Researcher: The target is the bacterial endoribonuclease YbeY, with this sequence: MVVNRQRCVPVAVKPLEGFLRRVQHTLRLPAHDVTICLLGDAAMARLNQAFRGKRGPTDVLSFPANGMRRRRGIRSAEKQRPGLSAEEGRTQRSASGPAAPFAASPSSFTSSPSSPPYLGDIAISLQAARRNARRFTRPLPQELRMLILHGMLHLAGYDHETDHGEMDRIERRLRHRLGLS

The starting binder is: QSNNAQKKIFTNLLVESAETTTDKEEKRRIIRKLELLAERFKKAGDIEYAKELEKSVKKLKKKL

In silico complex, binder last:
């Protein structure tokens, strides 16, 4: 779900919840529990300070369920217009090996607990997102969707520090699939 | 552990949201999330915070 805790920047919550569900479906995490809090810079700075010591506000913070920290806000100036060629020729289904687990049919998972699996939570500063939107010359709703996607990739366990650029490639591909460029 | 402290700060923001929202559907959804988080803190061994959170949930449910 998406919870709005700020009133400085006008925002429509329901479209962002719809986008979150689309990201969860695309990542194959539709039943996982995720909450996004929309904050102002002041609340984000307090949260970031407790998370990383004395730092100012950032645009997005991710809180993974299993103690993995994601402490990276996206620097608003440098992530824009990467100008890089995305490579995407990765065919995943040409051989039989990586077949989707159709044998993991829904009924074999029915011993689920009463509570959904917890993926983690995300905090986004609307004021930082508005600054990003201006800097990158894009609509605020599109910037918010890009921050949601980035935070969700971190919650799913992608980490550019350990993957030799894999997260960057996946993020570019998913931006295309989800209509964000 | 520092990860638990950060998750508590985030969780307290949700409690405040449920206390201040005028949208009853949003309040119900946040309460359900807080119930799930209370279970997670309990499983992580933070029994005292889990009990505090359960008390907050009871108060929130009375005001629905």
């Amino acid at each position: 779900m998406v919870v709005n805790r700020q009133r400085c920047v006008p925002v429509a919550v329901k479209p962002l919840e719809g986008f979150l569900r689309r990201v969860q479906h695309t990542l194959r995490l539709p039943a996982h529990d995720v909450t996004i809090c929309l904050l102002g810079d002041a609340a984000m700075a307090r949260l970031n300070q407790a998370f990383r010591g004395k730092r100012g506000p950032t645009d997005v913070l991710s809180f993974p369920a299993n103690g993995m920290r994601r402490r990276r806000g996206i620097r608003s100036a440098e992530k824009q217009r990467p100008g890089l060629s995305a490579e995407e020729g990765r065919t995943q289904r040409s051989a039989s090996g990586p077949a989707a687990p159709f044998a993991a049919s829904p009924s074999s998972f029915t011993s689920s607990p009463s509570s959904p699996p917890y993926l983690g939570d995300i905090a986004i500063s609307l004021q930082a997102a508005r600054r990003n939107a201006r800097r990158f010359t894009r609509p605020l709703p599109q910037e918010l969707r890009m921050l949601i996607l980035h935070g969700m990739l971190h919650l799913a366990g992608y980490d550019h520090e350990t993957d030799h650029g894999e997260m960057d490639r996946i993020e570019r591909r998913l931006r295309h699939r989800l209509g964000l460029s | 552990q520092s990860n638990n402290a950060q998750k508590k700060i985030f969780t307290n923001l949700l409690v405040e949201s449920a206390e201040t929202t005028t949208d009853k559907e949003e309040k119900r959804r946040i309460i359900r999330k807080l119930e799930l988080l209370a279970e997670r803190f309990k499983k992580a061994g933070d029994i005292e915070y889990a009990k505090e959170l359960e008390k907050s949930v009871k108060k929130l449910k009375k005001k629905l």

Modeller: All the structures and binding effects we discuss are computed predictions, not laboratory measurements.

Researcher: Is the first trial, p.Ile30Val/p.Lys33His in the binder's second helix, good or bad for predicted binding?

Modeller: Bad, by a wide margin, so the starting design stays. Binder Lys33 forms salt bridges with target Asp33 and Asp121. Histidine, shorter and mostly uncharged, offers them only hydrogen bonds. Binder Val30 still touches target Met1 but no longer reaches Val3. Losing the positive charge between two acids is a plausible cause, though the substitutions are not tested separately.

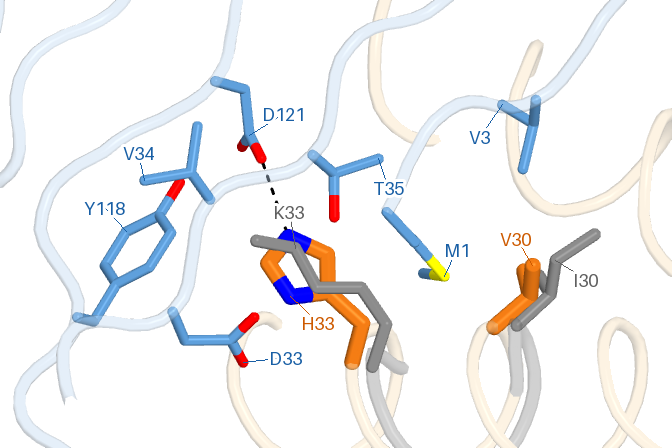
Binder p.Lys33His and p.Ile30Val near target Met1, Val3, Asp33 and Asp121, with old side chains gray, new ones orange and target residues blue. The close-ups each come from a single predicted structure, whose polar contacts are dashed; the discussion ignores those that don't recur across predictions.

Researcher: How does p.Ser17Asp/p.Arg29Lys compare with the starting design in predicted affinity?

Modeller: It falls far short and is dropped. In the first helix, binder Ser17 hydrogen-bonds to target Arg5, and in the second, binder Arg29 lies against target Met1 and pairs with Glu17. The variant has no reliable placement on the target. Both new charges look compatible with those partners, so the contacts do not explain the loss.

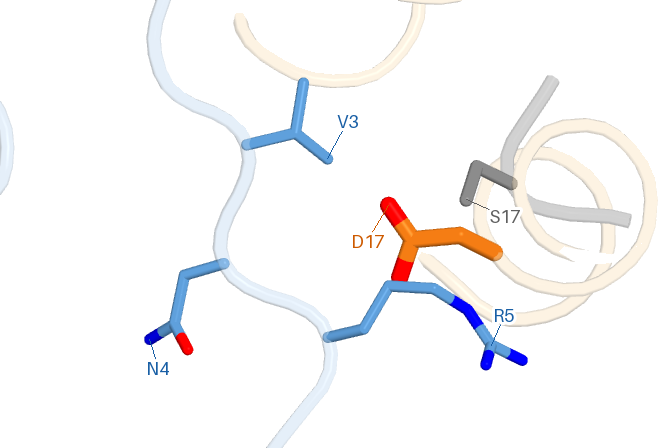
Binder p.Ser17Asp beside target Val3, Asn4 and Arg5.

Researcher: Is p.Ile30Asn/p.Lys33Glu tolerated without loss of modelled affinity?

Modeller: No, the predicted loss is large, and the pair is discarded. The new binding geometry is uncertain, but the old contacts suggest two problems. Glutamate at binder position 33 would face the like charges of target Asp33 and Asp121, and asparagine would put a polar amide against hydrophobic target Met1 and Val3.

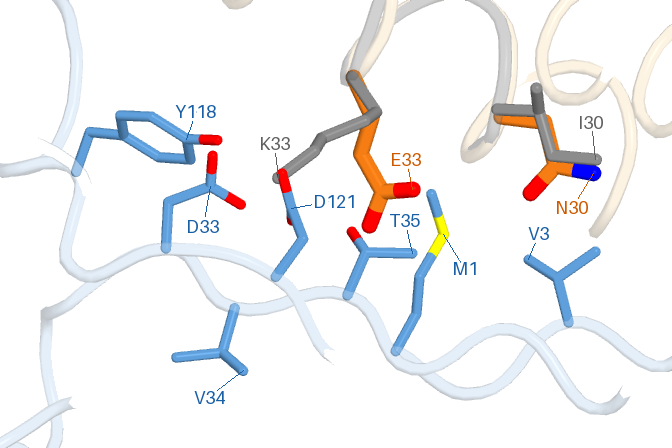
Binder p.Lys33Glu and p.Ile30Asn, laid onto the earlier design's pose, near target Met1, Val3, Asp33 and Asp121.

Researcher: Is p.Asn3Phe/p.Leu13Phe, in the first helix, expected to outperform the starting design?

Modeller: Yes, it is predicted to bind better and becomes the best design so far. Binder Asn3 only grazes target Gly67, whereas Phe3 lies against Phe63, Pro64, Gly67 and Met68. Binder Phe13 keeps leucine's contacts with target Arg5 and Leu39 and adds Ala43. Binder Lys7 also shifts from the target backbone to Tyr118 and Asp121. The rings probably cover more nonpolar surface, but neither can take the credit alone.

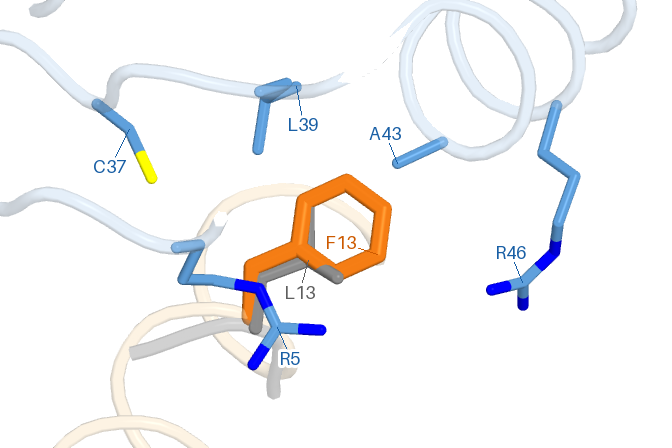
Binder p.Leu13Phe among target Arg5, Cys37, Leu39, Ala43 and Arg46.

Researcher: After p.Gln6Leu/p.Ile30Ser, is that new binder predicted to attach better than before?

Modeller: No, far less well, so neither is kept. Binder Gln6 hydrogen-bonds to the backbone of target Leu47 and rests against Ala50, Phe51 and Phe63. Leucine cannot make that side-chain bond, and a small, polar serine at binder position 30 would cover target Met1 and Val3 poorly. Either might matter, as the variant cannot be placed with confidence.

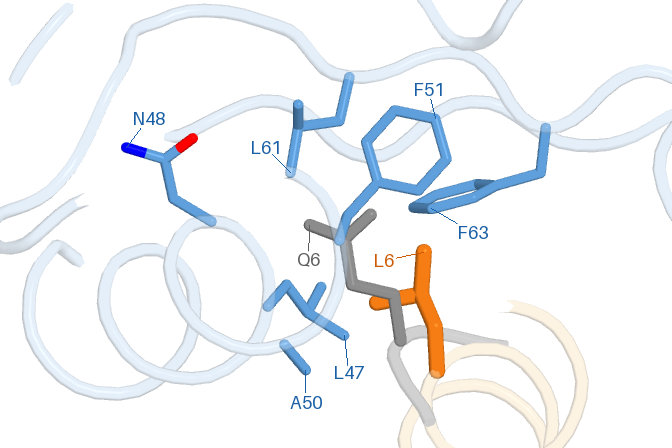
Binder p.Gln6Leu near target Leu47, Ala50, Phe51 and Phe63.

Researcher: Good or bad for computed binding: p.Phe13His/p.Phe41Met?

Modeller: Bad, and both phenylalanines stay. Binder His13 keeps the backbone hydrogen bond to target Arg5 and the contact with Leu39, but stops packing against Arg5 and Ala43. In the second helix, Met41 gives up phenylalanine's contact with target Met68, which binder Phe3 and Lys7 also lose. Thinner hydrophobic packing at either site could account for the decline.

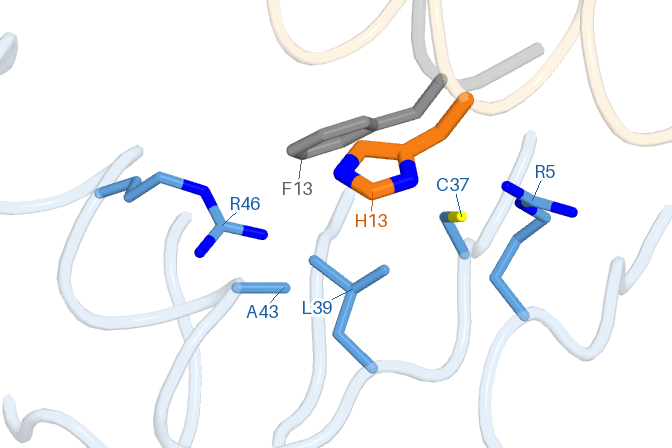
Binder p.Phe13His with target Arg5, Leu39 and Ala43.

Researcher: How does p.Phe3Val/p.Arg40Lys compare with the best design so far in expected affinity?

Modeller: It matches it closely and is not adopted. Binder Val3 touches only target Gly67. Binder Lys40 keeps target Tyr118 but loses Met68 and a hydrogen bond to the Pro116 backbone. Meanwhile, binder Lys7 trades its salt bridge with target Asp121 for a bond to the Pro64 backbone. So little effect suggests that neither the ring at binder position 3 nor the arginine at 40 is essential.

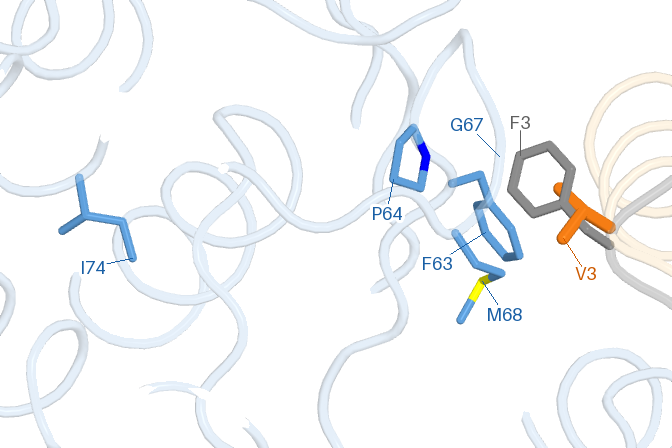
Binder p.Phe3Val near target Phe63, Pro64, Gly67 and Met68.

Researcher: Is p.Asn4Gln/p.Phe10Ile tolerated in the predictions?

Modeller: No, computed affinity drops sharply, and the pair is set aside. Binder Asn4 merely brushes target Gly67 and Met68, but Phe10 sits on the target's strands, against Cys37, Phe63, Asp121 and Ala123. A shorter, branched isoleucine may fail to fill the ring's place. That makes it the likelier culprit, although there is no dependable model of the variant complex.

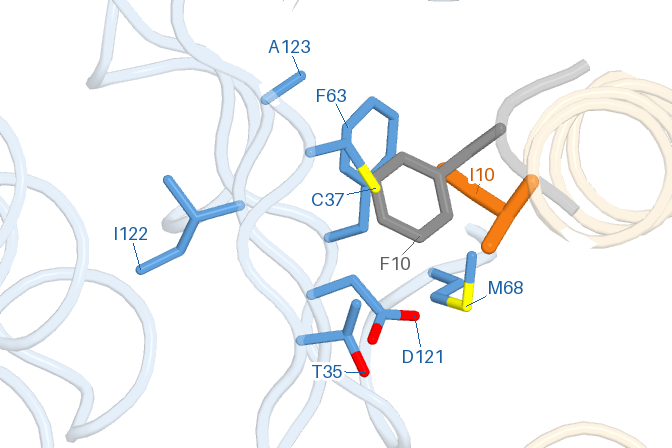
Binder p.Phe10Ile among target Cys37, Phe63, Asp121 and Ala123.

Researcher: Is it correct that p.Gln6Tyr/p.Lys33Tyr outperforms the best design so far in modelled binding?

Modeller: No, it underperforms severely and is not kept. Its position on the target is unresolved. Tyrosine at binder position 33 cannot replace lysine's salt bridges to target Asp33 and Asp121, and at binder position 6 it may be too bulky beside target Ala50, Phe51 and Phe63.

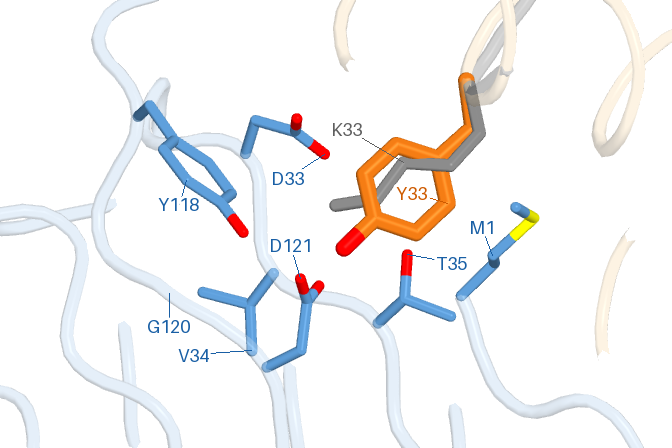
Binder p.Lys33Tyr, laid onto the earlier design's pose, near target Asp33, Thr35, Tyr118 and Asp121.

Researcher: With p.Phe10Met/p.Phe13Glu, is the binder expected to attach better?

Modeller: No, much less well, so both rings remain. No convincing bound arrangement emerges. Flexible methionine may match target Cys37, Phe63 and Ala123 less well than a flat ring does. Glutamate at binder position 13 would bring a charge to nonpolar target Leu39 and Ala43, a cost that nearby Arg5 may not offset.

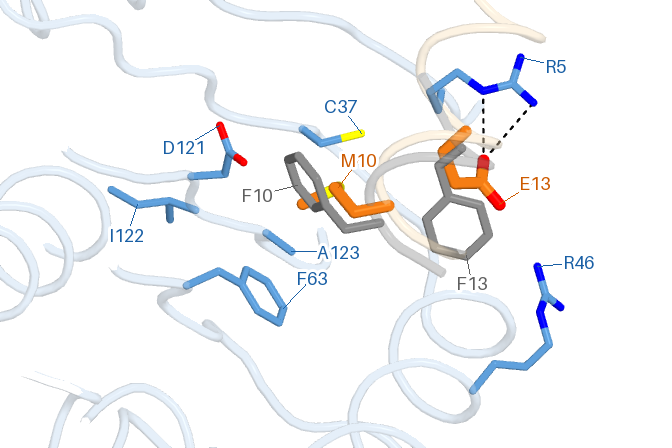
Binder p.Phe10Met and p.Phe13Glu with target Arg5, Cys37, Arg46, Phe63 and Ala123.

Researcher: Is p.Arg32Glu/p.Gly45Arg good or bad for predicted binding?

Modeller: Neither, and the best design so far stands. Binder Arg32, in the second helix, only skims target Pro116, and glutamate there finds no lasting partner. Binder position 45, in a loop, has none before or after. Binder Arg40 gains a hydrogen bond to the target Ala65 backbone, without evident benefit. These charge changes are probably tolerated because they lie outside the main interface.

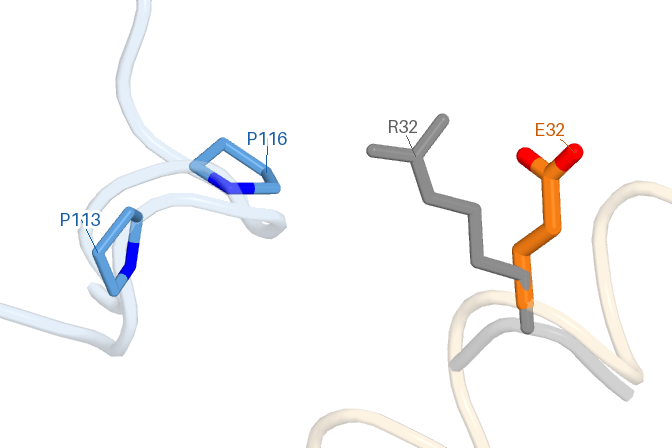
Binder p.Arg32Glu near target Pro113 and Pro116.

Researcher: How does p.Lys7Met/p.Ser17Ala compare in computed affinity?

Modeller: It outperforms the best design so far, and both substitutions carry forward. Binder Met7 keeps lysine's packing against target Phe63 and Met68 while giving up the hydrogen bond to Tyr118 and the salt bridge to Asp121. Binder Ala17 touches target Arg5, as serine does. Elsewhere, binder Phe13 shifts its packing from target Arg5 to Leu47, and binder Arg40 bonds to the target Ala65 backbone. An uncharged chain may suit the greasy surroundings of position 7, and alanine favors a helix, but their shares cannot be separated.

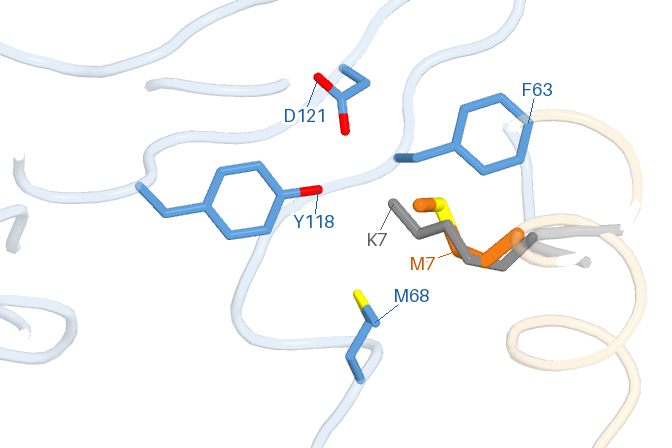
Binder p.Lys7Met among target Phe63, Met68, Tyr118 and Asp121.

Researcher: Does that design tolerate p.Leu14Ser/p.Phe41Ile without losing predicted affinity?

Modeller: No, it loses a great deal, and the pair is rejected. Binder Leu14 covers Val3 and Thr35 on the target's strands, while binder Phe41 meets target Met68. The variant's contacts are too uncertain to describe, but serine would probably leave the strand patch exposed, and isoleucine may not reach Met68.

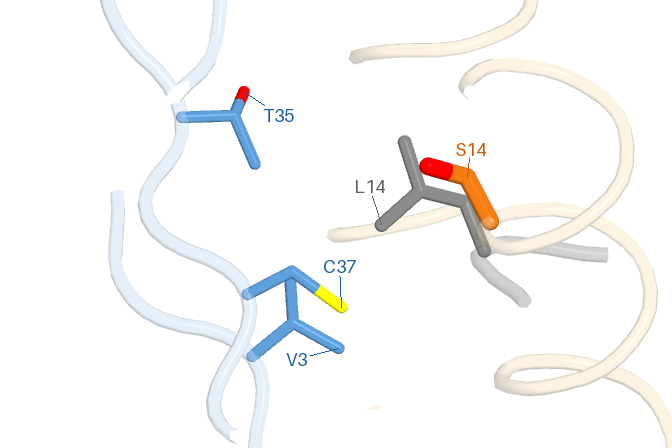
Binder p.Leu14Ser beside target Val3, Thr35 and Cys37.

Researcher: Is it correct to expect p.Gln6Ala/p.Ile30Leu to outperform the best design so far?

Modeller: Correct, predicted binding improves, and both are kept. Binder Ala6 loses glutamine's hydrogen bond to target Leu47 but still fits against Ala50, Phe51 and Phe63. Binder Gln1 and Ser2 now form backbone-to-backbone hydrogen bonds with target Ala50, and Gln1 touches target Gly53. Binder Leu30 keeps target Met1 but loses Val3. The small alanine may let the binder's tip settle closer, though leucine could also contribute.

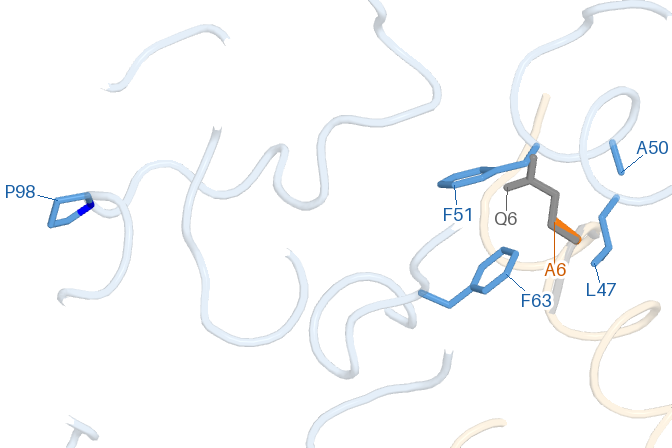
Binder p.Gln6Ala near target Leu47, Ala50, Phe51 and Phe63.

Researcher: After p.Leu30Val/p.Ala44Glu, does the modelled binder attach better?

Modeller: No, about as before, so neither is taken up. Binder Val30 retains the contact with target Met1, which points toward the Lys33 substitution as the trouble in the first trial. Binder Glu44, in the second helix, rests against target Met68 and Arg69, which alanine hardly reaches, but forms no salt bridge. The bonds from the binder's tip to target Ala50 disappear, so gains and losses may cancel.

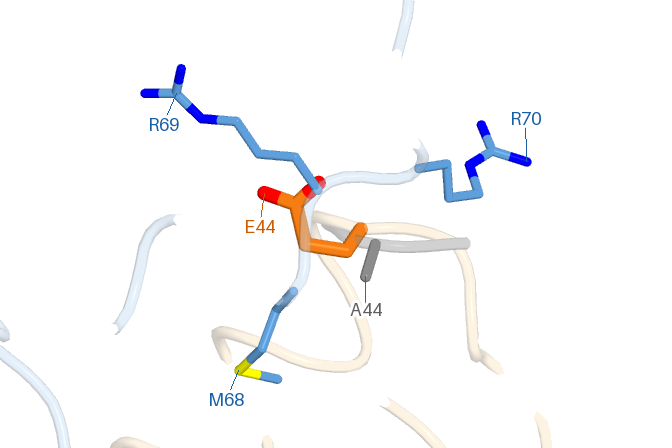
Binder p.Ala44Glu beside target Met68, Arg69 and Arg70.

Researcher: Good or bad for expected binding: p.Phe3Tyr/p.Ala17Glu?

Modeller: Neither, and the design is unchanged. Binder Tyr3 preserves the ring's packing and adds hydrogen bonds to the backbone of target Phe63 and Pro64. Binder Glu17 gains a salt bridge with target Arg5 and touches Val3. These polar bonds may only repay the cost of taking their groups out of water.

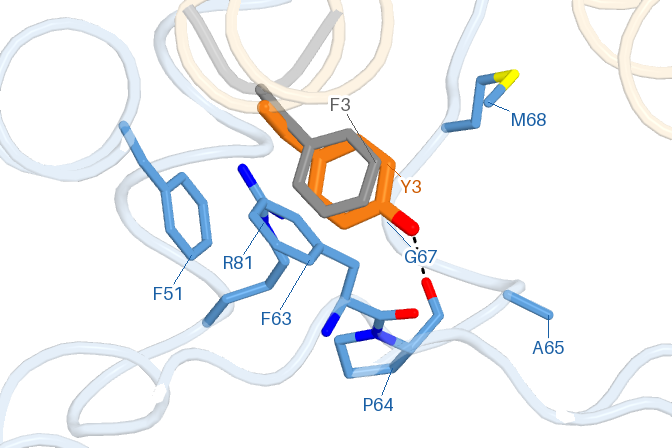
Binder p.Phe3Tyr among target Phe51, Phe63, Pro64, Gly67 and Met68.

Researcher: How does the predicted affinity of p.Leu30Ile/p.Leu36Phe compare with that of the best design so far?

Modeller: It is about level, and both leucines stay. Binder Ile30 regains target Val3, while Phe36, further along the second helix, keeps target Tyr118 but loses Asp33. The binder's tip lets go of target Ala50 and Gly53, with Ser2 bonding to the target Phe51 backbone instead. The larger ring seems to find no extra surface to cover.

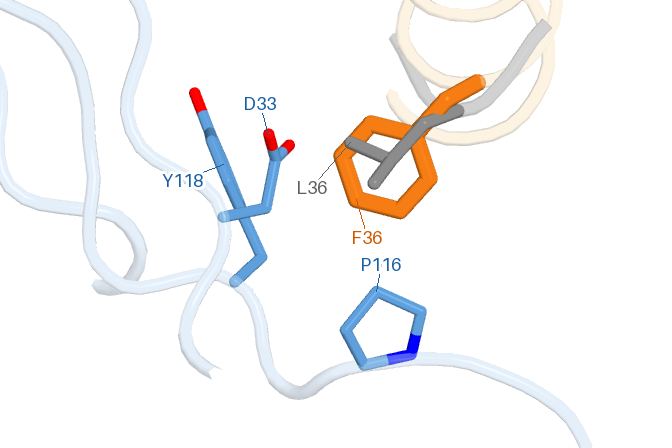
Binder p.Leu36Phe near target Asp33, Pro116 and Tyr118.

Researcher: Is p.Leu30Phe/p.Leu36Met tolerated without loss of computed affinity?

Modeller: Yes, with essentially no change, so it is not carried forward. Binder Phe30 covers target Met1 and Val3, and binder Met36 holds target Tyr118 but not Asp33. The binder's tip again moves from target Ala50 to Phe51. Both substituted positions appear to accept hydrophobic side chains of several shapes.

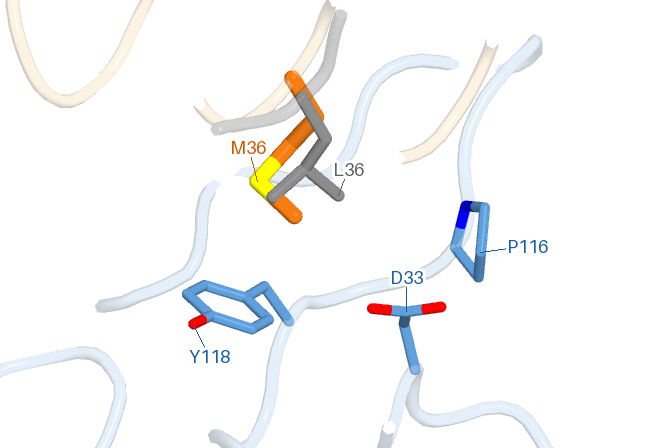
Binder p.Leu36Met near target Asp33, Pro116 and Tyr118.

Researcher: Which design is best overall?

Modeller: The one carrying p.Asn3Phe/p.Gln6Ala/p.Lys7Met/p.Leu13Phe/p.Ser17Ala/p.Ile30Leu. It is predicted to bind far better than the starting design, and its interface is modelled with confidence. Its sequence is: QSFNAAMKIFTNFLVEAAETTTDKEEKRRLIRKLELLAERFKKAGDIEYAKELEKSVKKLKKKL

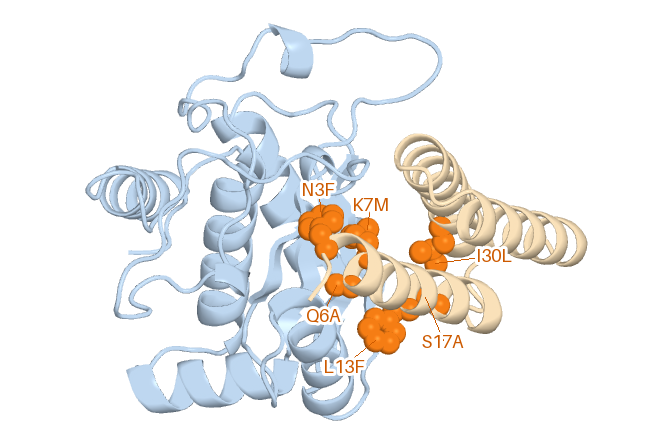
The whole final complex, with the target pale blue, the binder pale orange and side chains that differ from the start as orange spheres.

Researcher: What does this target want from a binder?

Modeller: The predictions favor a hydrophobic face on the first helix. Binder Phe10 covers target Cys37, Phe63 and Ala123, binder Phe13 covers target Leu39, Ala43 and Leu47, and binder Leu14 covers target Val3 and Thr35. Around target Phe63, they favor a small residue at binder position 6 and methionine at 7, though each arrives with another substitution. Position 3 is more permissive, accepting phenylalanine, tyrosine or valine.

On the second helix, they favor lysine at 33, between target Asp33 and Asp121, with hydrophobic residues at binder positions 30 and 36. Binder Phe41, against target Met68, and binder Arg29, paired with target Glu17, also look worth preserving.

They argue against replacing binder Lys33 or Phe10, and against polar side chains at 13, 14 or 30, though each warning rests on paired substitutions. Extra hydrogen bonds or charges around the rim bring no clear predicted gain.